The starting design was a 125-residue nanobody, modelled against a helical patch on a bacterial HRDC domain-containing protein. Residues are numbered sequentially along each chain, without an antibody numbering scheme.

The target: MLSGTGSSGHAPKASSRASAPEAVLDAAALALFERLRAHRMQVASREGVPPYVVASDRSLRDLALLRPRNRDQLLLAHGIGPAKADKYGAGLLEVIAAAG

The starting nanobody: QVQLQESGGGLVQAGGSLRLSCAASGRTELIIVVGWFRQAPGKEREFVAAIWARIPSTKYVDSVKGRFTISRDNSKNTVYLEMNSLKPEDTAVYYCGAYARSGDPRDPGGRKFYWGQGTQVTVSS

Predicted structure:
């Protein structure tokens, strides 16, 4: 059963508030972003936390564009600090490496 | 390819200020993001700040927020780190690094990372 009815269109457009900077993703980067979001869901479910605790969508978009291969490169992405890199970084790097 | 050269390091008293520069040359249009990192003796290298080349996005490690400012001048292909209210624990070799596309159209997903040579910052108490 698909849940995408028109009545669900009441969600606010908070993420479209003009001031947030974002990189534009090409098709390959968008595919990687989707894989990273799936990985995030698995980690969040396993740890019993909301997905944004693992990594924000902004962080995952940066990772899809940068395609980091190590910890120093992970730290270039928005929202990825030392603690998050140490805790979640290995899994994120594995997804990125598998994509290409 | 991309080459990076840092400058602006030196010896300064606690509470003082320094401005580091990271001048990029070569295929600078390939640069996605420039970061500053630092390494103190006997410690692992740590991230300090980053700035994206084409969007107004910056990032700082918590220990430098409010004291350090990263900026860029694209006409000079130079990224700056303005360091104010310096503390002895800021003493380190500071490196800039640039993360860039490979520039090979047959490998549009390729990435390369370039390091500068490092510049010493020493903050005396």
């Amino acid at each position: 059963m698909l849940s995408g009815t028109g009545s669900s269109g009441h969600a606010p457009k908070a993420s479209s508030r003009a001031s947030a900077p974002e990189a534009v993703l090409d098709a390959a980067a968008l595919a990687l972003f989707e894989r990273l979001r799936a990985h995030r869901m698995q980690v969040a479910s396993r740890e019993g936390v909301p997905p944004y605790v693992v990594a924000s969508d902004r962080s995952l978009r940066d990772l899809a564009l940068l395609r980091p291969r190590n910890r120093d490169q992970l730290l270039l992405a928005h929202g990825i600090g030392p603690a998050k890199a140490d805790k979640y970084g290995a899994g994120l790097l594995e997804v990125i490496a598998a994509a290409g | 390819q991309v080459q990076l050269q840092e400058s602006g390091g030196g010896l300064v008293q606690a509470g003082g200020s320094l401005r580091l520069s990271c001048a990029a040359s070569g295929r600078t249009e390939l640069i996605i993001v420039v970061g500053w990192f630092r390494q103190a003796p006997g410690k692992e290298r740590e991230f300090v700040a980053a700035i994206w080349a084409r969007i107004p996005s910056t990032k700082y490690v918590d220990s430098v927020k409010g004291r350090f400012t990263i900026s860029r001048d694209n006409s000079k292909n130079t990224v700056y780190l303005e360091m104010n209210s310096l503390k002895p624990e800021d003493t380190a070799v500071y490196y800039c690094g640039a993360y860039a596309r490979s520039g090979d159209p047959r490998d549009p997903g390729g990435r390369k990372f370039y390091w500068g040579q490092g510049t010493q910052v020493t903050v005396s108490s």

The binder's I32, V33, F37, F47 and W52 covered the target's leucines L65, L66, L75 and L76, and its R45 formed a salt bridge with target D72. From CDR2, K59 hydrogen-bonded to the target's backbone, while CDR3 lay along target L66, R67 and Q73. Every structure and binding change here was computed, and none was measured. Each round was compared with the parent, the best design up to that point. Mutations always refer to the binder.

We began with K59R in CDR2, where the lysine had hydrogen-bonded to the backbone of target L75, A77 and I80. The mutant was predicted to bind less avidly than the parent, so lysine stayed. Arginine reached the same three partners, and the contacts alone did not explain the loss. Perhaps a compact amine fitted among those backbone oxygens better than a broad guanidinium.

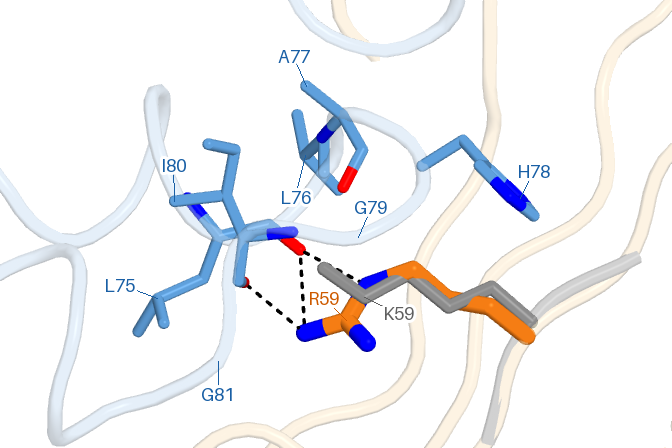
K59R near target L75, A77 and I80, with the old side chain gray, the new one orange and the target's residues blue. Here and below, any dashes link polar atoms that lie close in one sampled model; the discussion ignores those that don't recur across predictions.

Round two tried W52L, replacing a CDR2 tryptophan that rested against target D62, L65 and L66. This variant was expected to associate far less readily than the parent and was dropped. It could not be placed reliably on the target. Leucine probably offered too little surface to replace the broad indole ring.

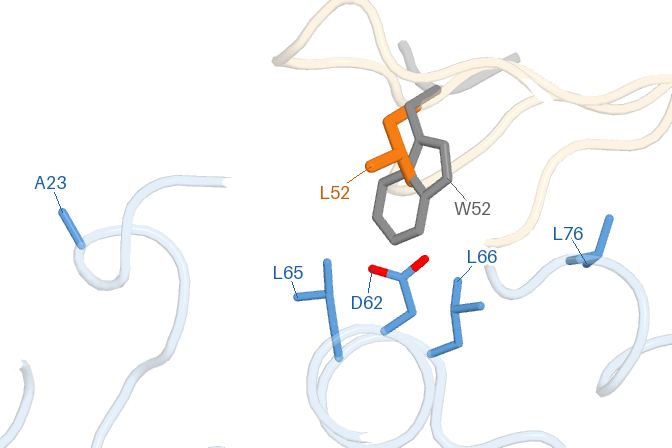
W52L beside target D62, L65 and L66.

Round three combined G35D and I55K. The CDR1 glycine had grazed target L76, and the CDR2 isoleucine had leaned on target P21, E22 and A23. The pair was modelled as binding far more loosely and was discarded. No dependable complex emerged. Both mutations put charge where there had been none, and this round could not separate their effects.

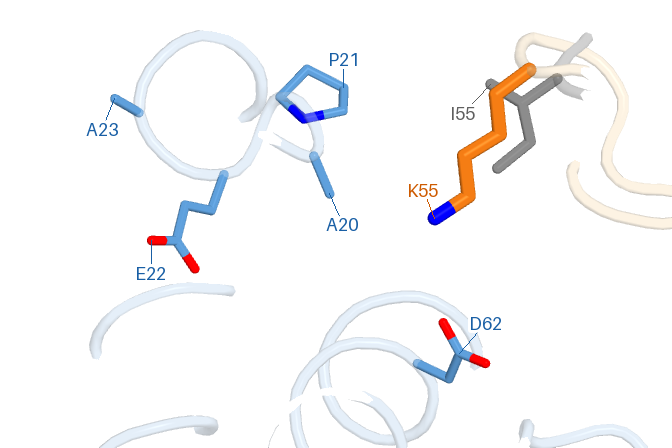
I55K with target P21, E22 and A23.

Next, I55G removed that isoleucine's side chain from target residues 21 to 23. Versus the parent, predicted binding was about equal, and the parent stood. Glycine only brushed target A20, suggesting that the isoleucine's contacts had contributed little.

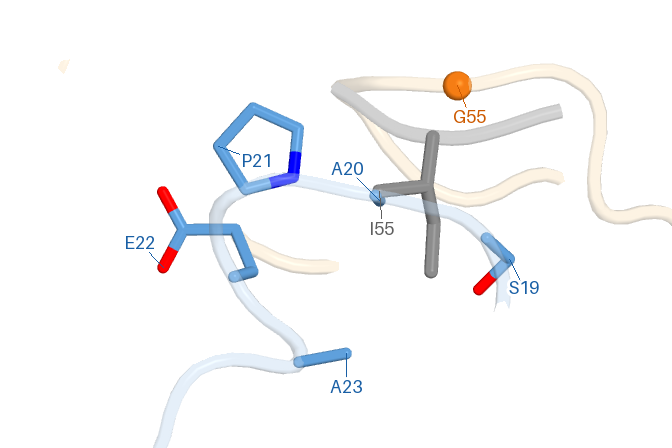
I55G alongside target A20 through A23.

Round five trimmed the same isoleucine with I55V and added G109N in CDR3, where the glycine's backbone had hydrogen-bonded to target R67. The prediction was stronger binding, and this became the parent. Valine made no lasting contact, while asparagine lay against target R67. That added surface may have helped, though the two mutations came together.

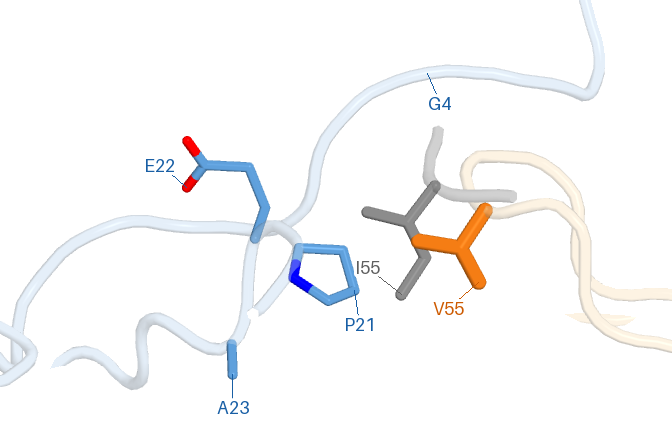
I55V with target P21, E22 and A23.

Round six made D107Y, at a CDR3 position with no regular partner on the target. The computed verdict on binding was essentially steady, so aspartate remained. Tyrosine found no partner either, which was probably why neither charge nor size mattered much here.

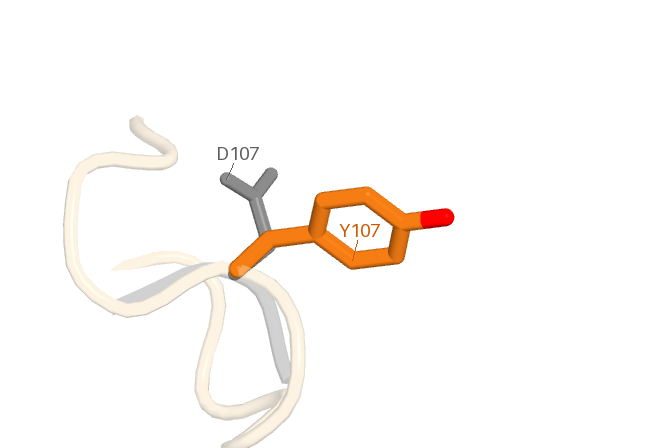
D107Y, with no target residue close enough to be drawn.

Then came S57I, at a CDR2 serine that hydrogen-bonded to target R58. The mutant was expected to bind far less avidly than the parent and was set aside. Isoleucine only skimmed that arginine, and the binder shifted on the target. A branched hydrocarbon, unable to hydrogen-bond, seemed ill suited to this charged spot.

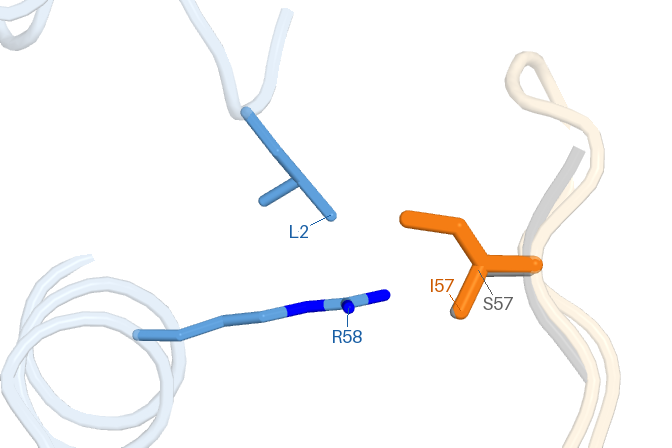
S57I near target R58 and L2.

Round eight changed the same serine, the partner of target R58, with S57R. This variant was predicted to associate more readily and became the parent. Arginine formed a salt bridge with target D62, which apparently outweighed having the like charge of target R58 nearby. Elsewhere, the binder's Y99 stopped resting against target R67.

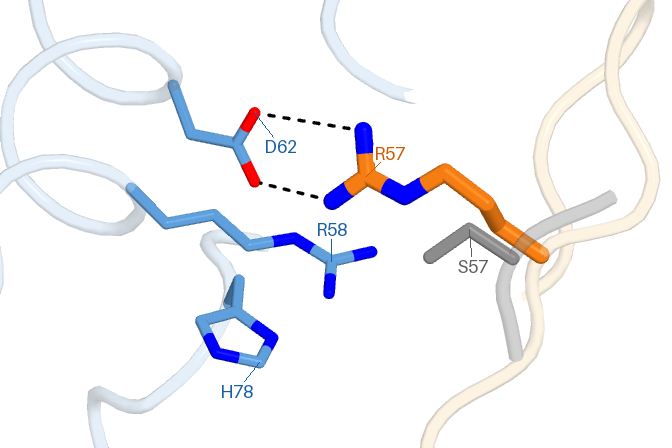
S57R with target R58, D62 and H78.

In round nine, F113S replaced a CDR3 phenylalanine that lay against target Q73. The model had it binding more loosely, so phenylalanine stayed. Serine hydrogen-bonded to that glutamine, and the binder's R111 gained a bond to the backbone of target L66. Those bonds presumably could not repay the surface the ring had covered.

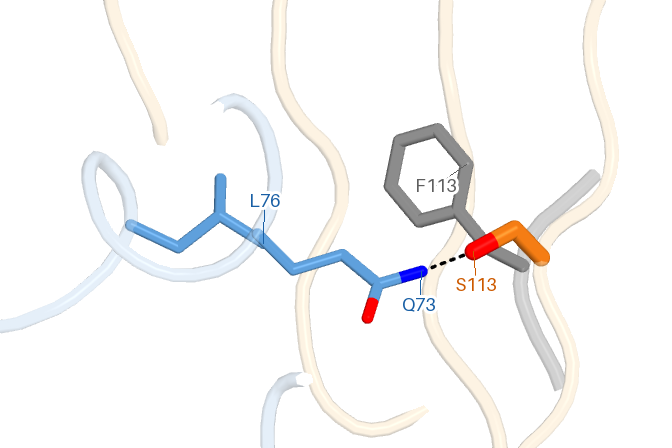
F113S beside target Q73 and L76.

Round ten paired the reversions R57S and N109G, at the arginine bridging to target D62 and the asparagine touching target R67. Against the parent, computed binding was far worse, and neither was kept. Serine's hydrogen bond to target R58 returned, as did glycine's backbone bond to target R67. Together they seemed a poor exchange for the salt bridge and the side-chain contact.

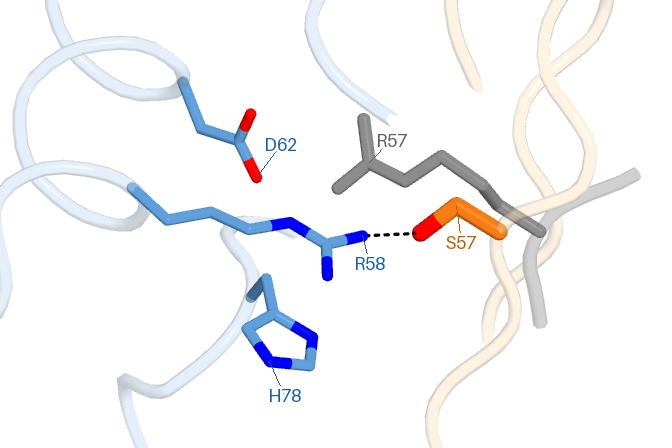
R57S with target R58, D62 and H78.

Round eleven joined N109D and R111P in CDR3. The asparagine had touched target R67. The arginine had hydrogen-bonded to the backbone of target L65 and lain along target L66 and R67, despite sharing the latter's charge. The pair was expected to weaken binding and was dropped. Aspartate only grazed target R67 and R69, forming no salt bridge, while proline kept the surface contacts without the hydrogen bond. The binder's V33 and Y99 each lost an interaction, though F113 reached target L76. Either mutation might have disturbed the loop.

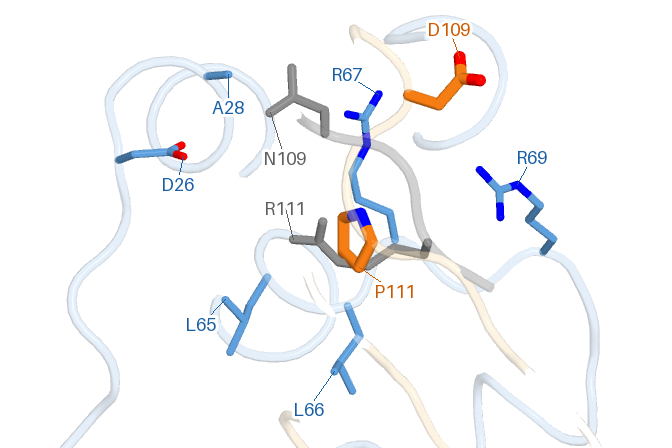
R111P and N109D around target L65, L66, R67 and R69.

Round twelve tested G35D alone, at the glycine just touching target L76. Predicted binding worsened greatly, and glycine stayed. The model found no trustworthy placement. Aspartate probably forced bulk and charge into a tight, greasy space, which could have sufficed to explain round three.

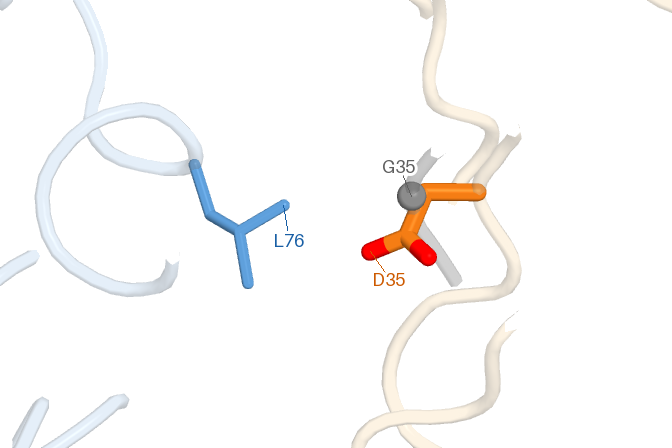
G35D next to target L76.

Next was N109G alone, removing the side chain that rested on target R67. The mutant was computed to bind less avidly, so the parent was retained. Glycine's backbone hydrogen bond came back but apparently counted for less than asparagine's contact. This supported a role for G109N in round five.

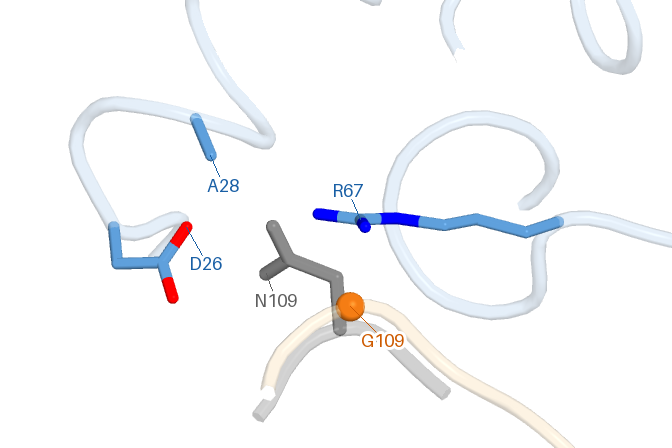
N109G with target R67, D26 and A28.

Round fourteen made K59S, at the lysine bonded to the backbone of target L75, A77 and I80. The variant was expected to associate far less readily and was discarded. Serine lost all three bonds and merely brushed target L76, and new contacts from the binder's V33 and R111 did not compensate. Taken with K59R, this suggested that the site needed both lysine's reach and its small charged tip.

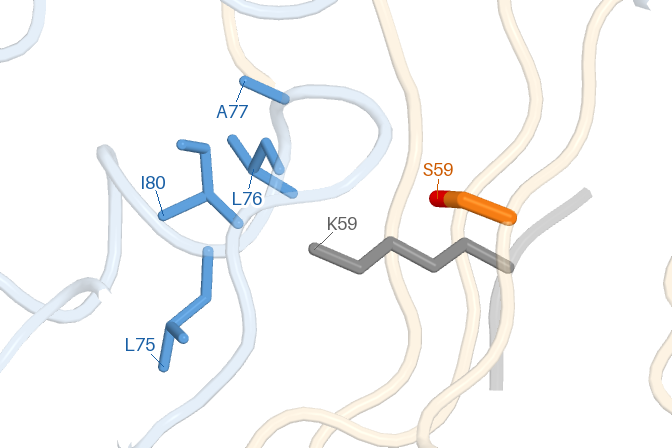
K59S with target L75, L76, A77 and I80.

Round fifteen brought Y99K in CDR3. The tyrosine had hydrogen-bonded to the backbone of target L66 and R67 and pressed against target L66, Q73 and L76. The mutant was predicted to bind far more tightly and became the parent. Lysine kept both backbone bonds and the L66 contact, and hydrogen-bonded to target Q73. The binder resettled, bringing its I32 against target L65. A flexible, positive side chain plausibly suited the backbone oxygens exposed where the target's helix ended.

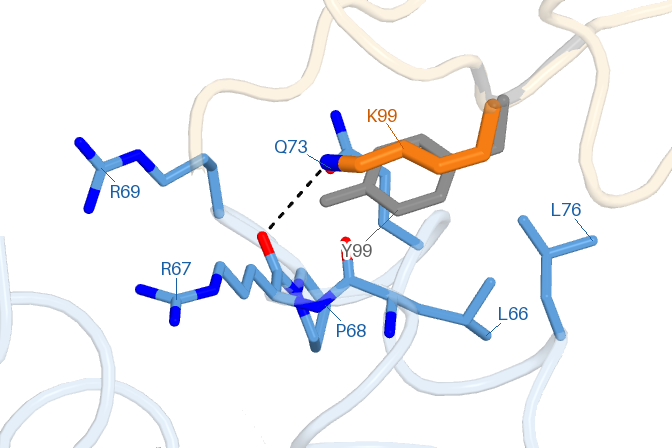
Y99K with target L66, R67, Q73 and L76, the old binder laid onto the new pose.

Round sixteen combined P56I and R111I. The CDR2 proline had no consistent contact in this parent, while the arginine engaged target L65, L66 and R67. Relative to the parent, modelled binding was far worse, and both were dropped. No credible complex was found. Losing proline's rigidity or adding a branched residue to CDR3 might have distorted a loop, but neither was tested alone.

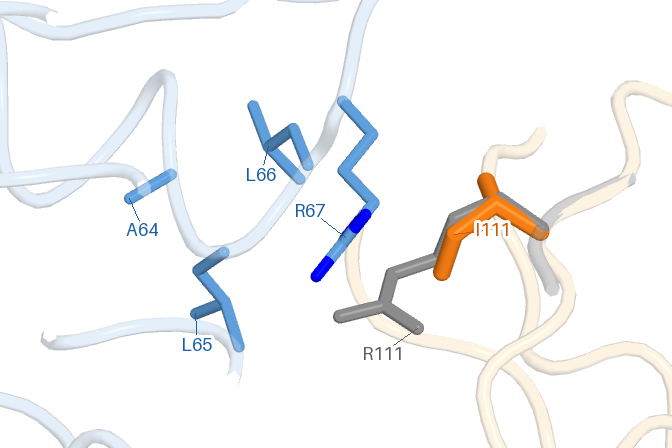
R111I with target L65, L66 and R67, the variant laid onto the parent's pose.

Round seventeen paired G26Y, at a CDR1 glycine with no regular target contact, with R111L, at the same arginine beside target L65 to R67. The expectation was roughly unchanged binding, so the parent stood. Tyrosine found no partner, and leucine still lay along target L66 and R67 without the hydrogen bond. The binder moved, its N109 gaining a backbone bond to target R67 and its I32 leaving target L65. Arginine therefore seemed replaceable, perhaps because losing its bond also relieved a charge repulsion.

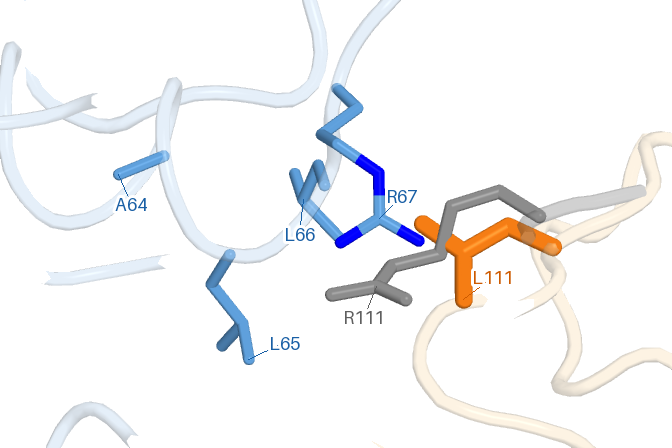
R111L with target L65, L66 and R67.

Round eighteen made E29D and F113N. The CDR1 glutamate had no persistent partner, and the phenylalanine covered target Q73. The computed verdict was much worsened binding, and the pair was discarded. The binding geometry became uncertain. Loss of the ring was the likelier cause, given F113S, although E29D could have contributed.

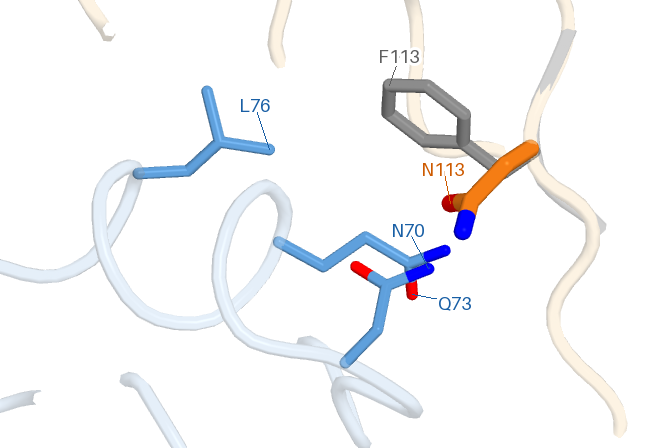
F113N near target Q73 and L76, the variant laid onto the parent's pose.

Round nineteen combined V33K and A53M. The CDR1 valine sat against target L66 and L76, and the CDR2 alanine touched target M1. The mutant was predicted to bind far less avidly and was not kept. It had no reliable placement. Burying a charge between leucines was a plausible cause, but crowding by methionine could not be excluded.

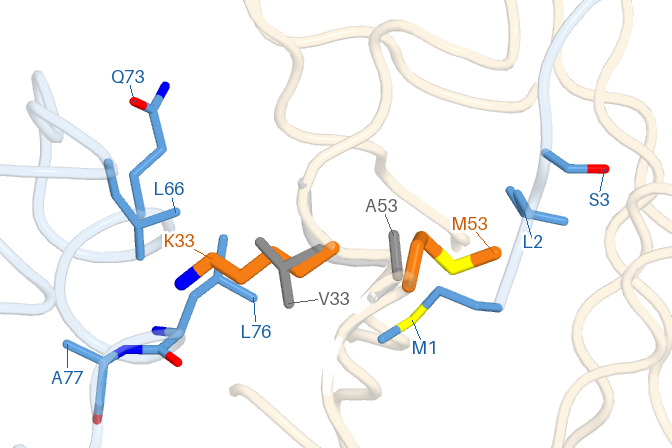
V33K and A53M with target M1, L66 and L76, the variant laid onto the parent's pose.

The best design overall was thus the one from round fifteen, carrying I55V, S57R, Y99K and G109N. Its interface was modelled with confidence, and its predicted binding was far better than the start's.

Its sequence: QVQLQESGGGLVQAGGSLRLSCAASGRTELIIVVGWFRQAPGKEREFVAAIWARVPRTKYVDSVKGRFTISRDNSKNTVYLEMNSLKPEDTAVYYCGAKARSGDPRDPNGRKFYWGQGTQVTVSS

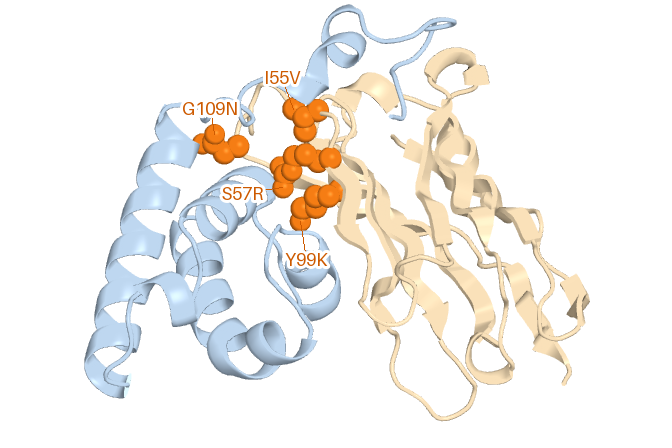
The whole final complex, with the target pale blue, the binder pale orange and the side chains that differ from the start as orange spheres.

So what did this target want? The predictions favored nonpolar cover over its leucines L65, L66, L75 and L76, supplied by the binder's I32, V33, F37, F47 and especially the large ring of W52, with glycine left at 35. Around that patch, they favored lysines at binder positions 59 and 99 to meet the target's backbone, arginine at 57 to pair with target D62, asparagine at 109 against target R67, and phenylalanine at 113 over target Q73. The binder's R45 bridged to target D72 in both the starting and final designs but was never varied, and positions 55 and 107 looked tolerant.

The predictions argued against putting charge into the leucine patch, shrinking the rings at 52 and 113, placing a branched hydrocarbon at 57, or exchanging K59 for either serine or the similarly charged arginine.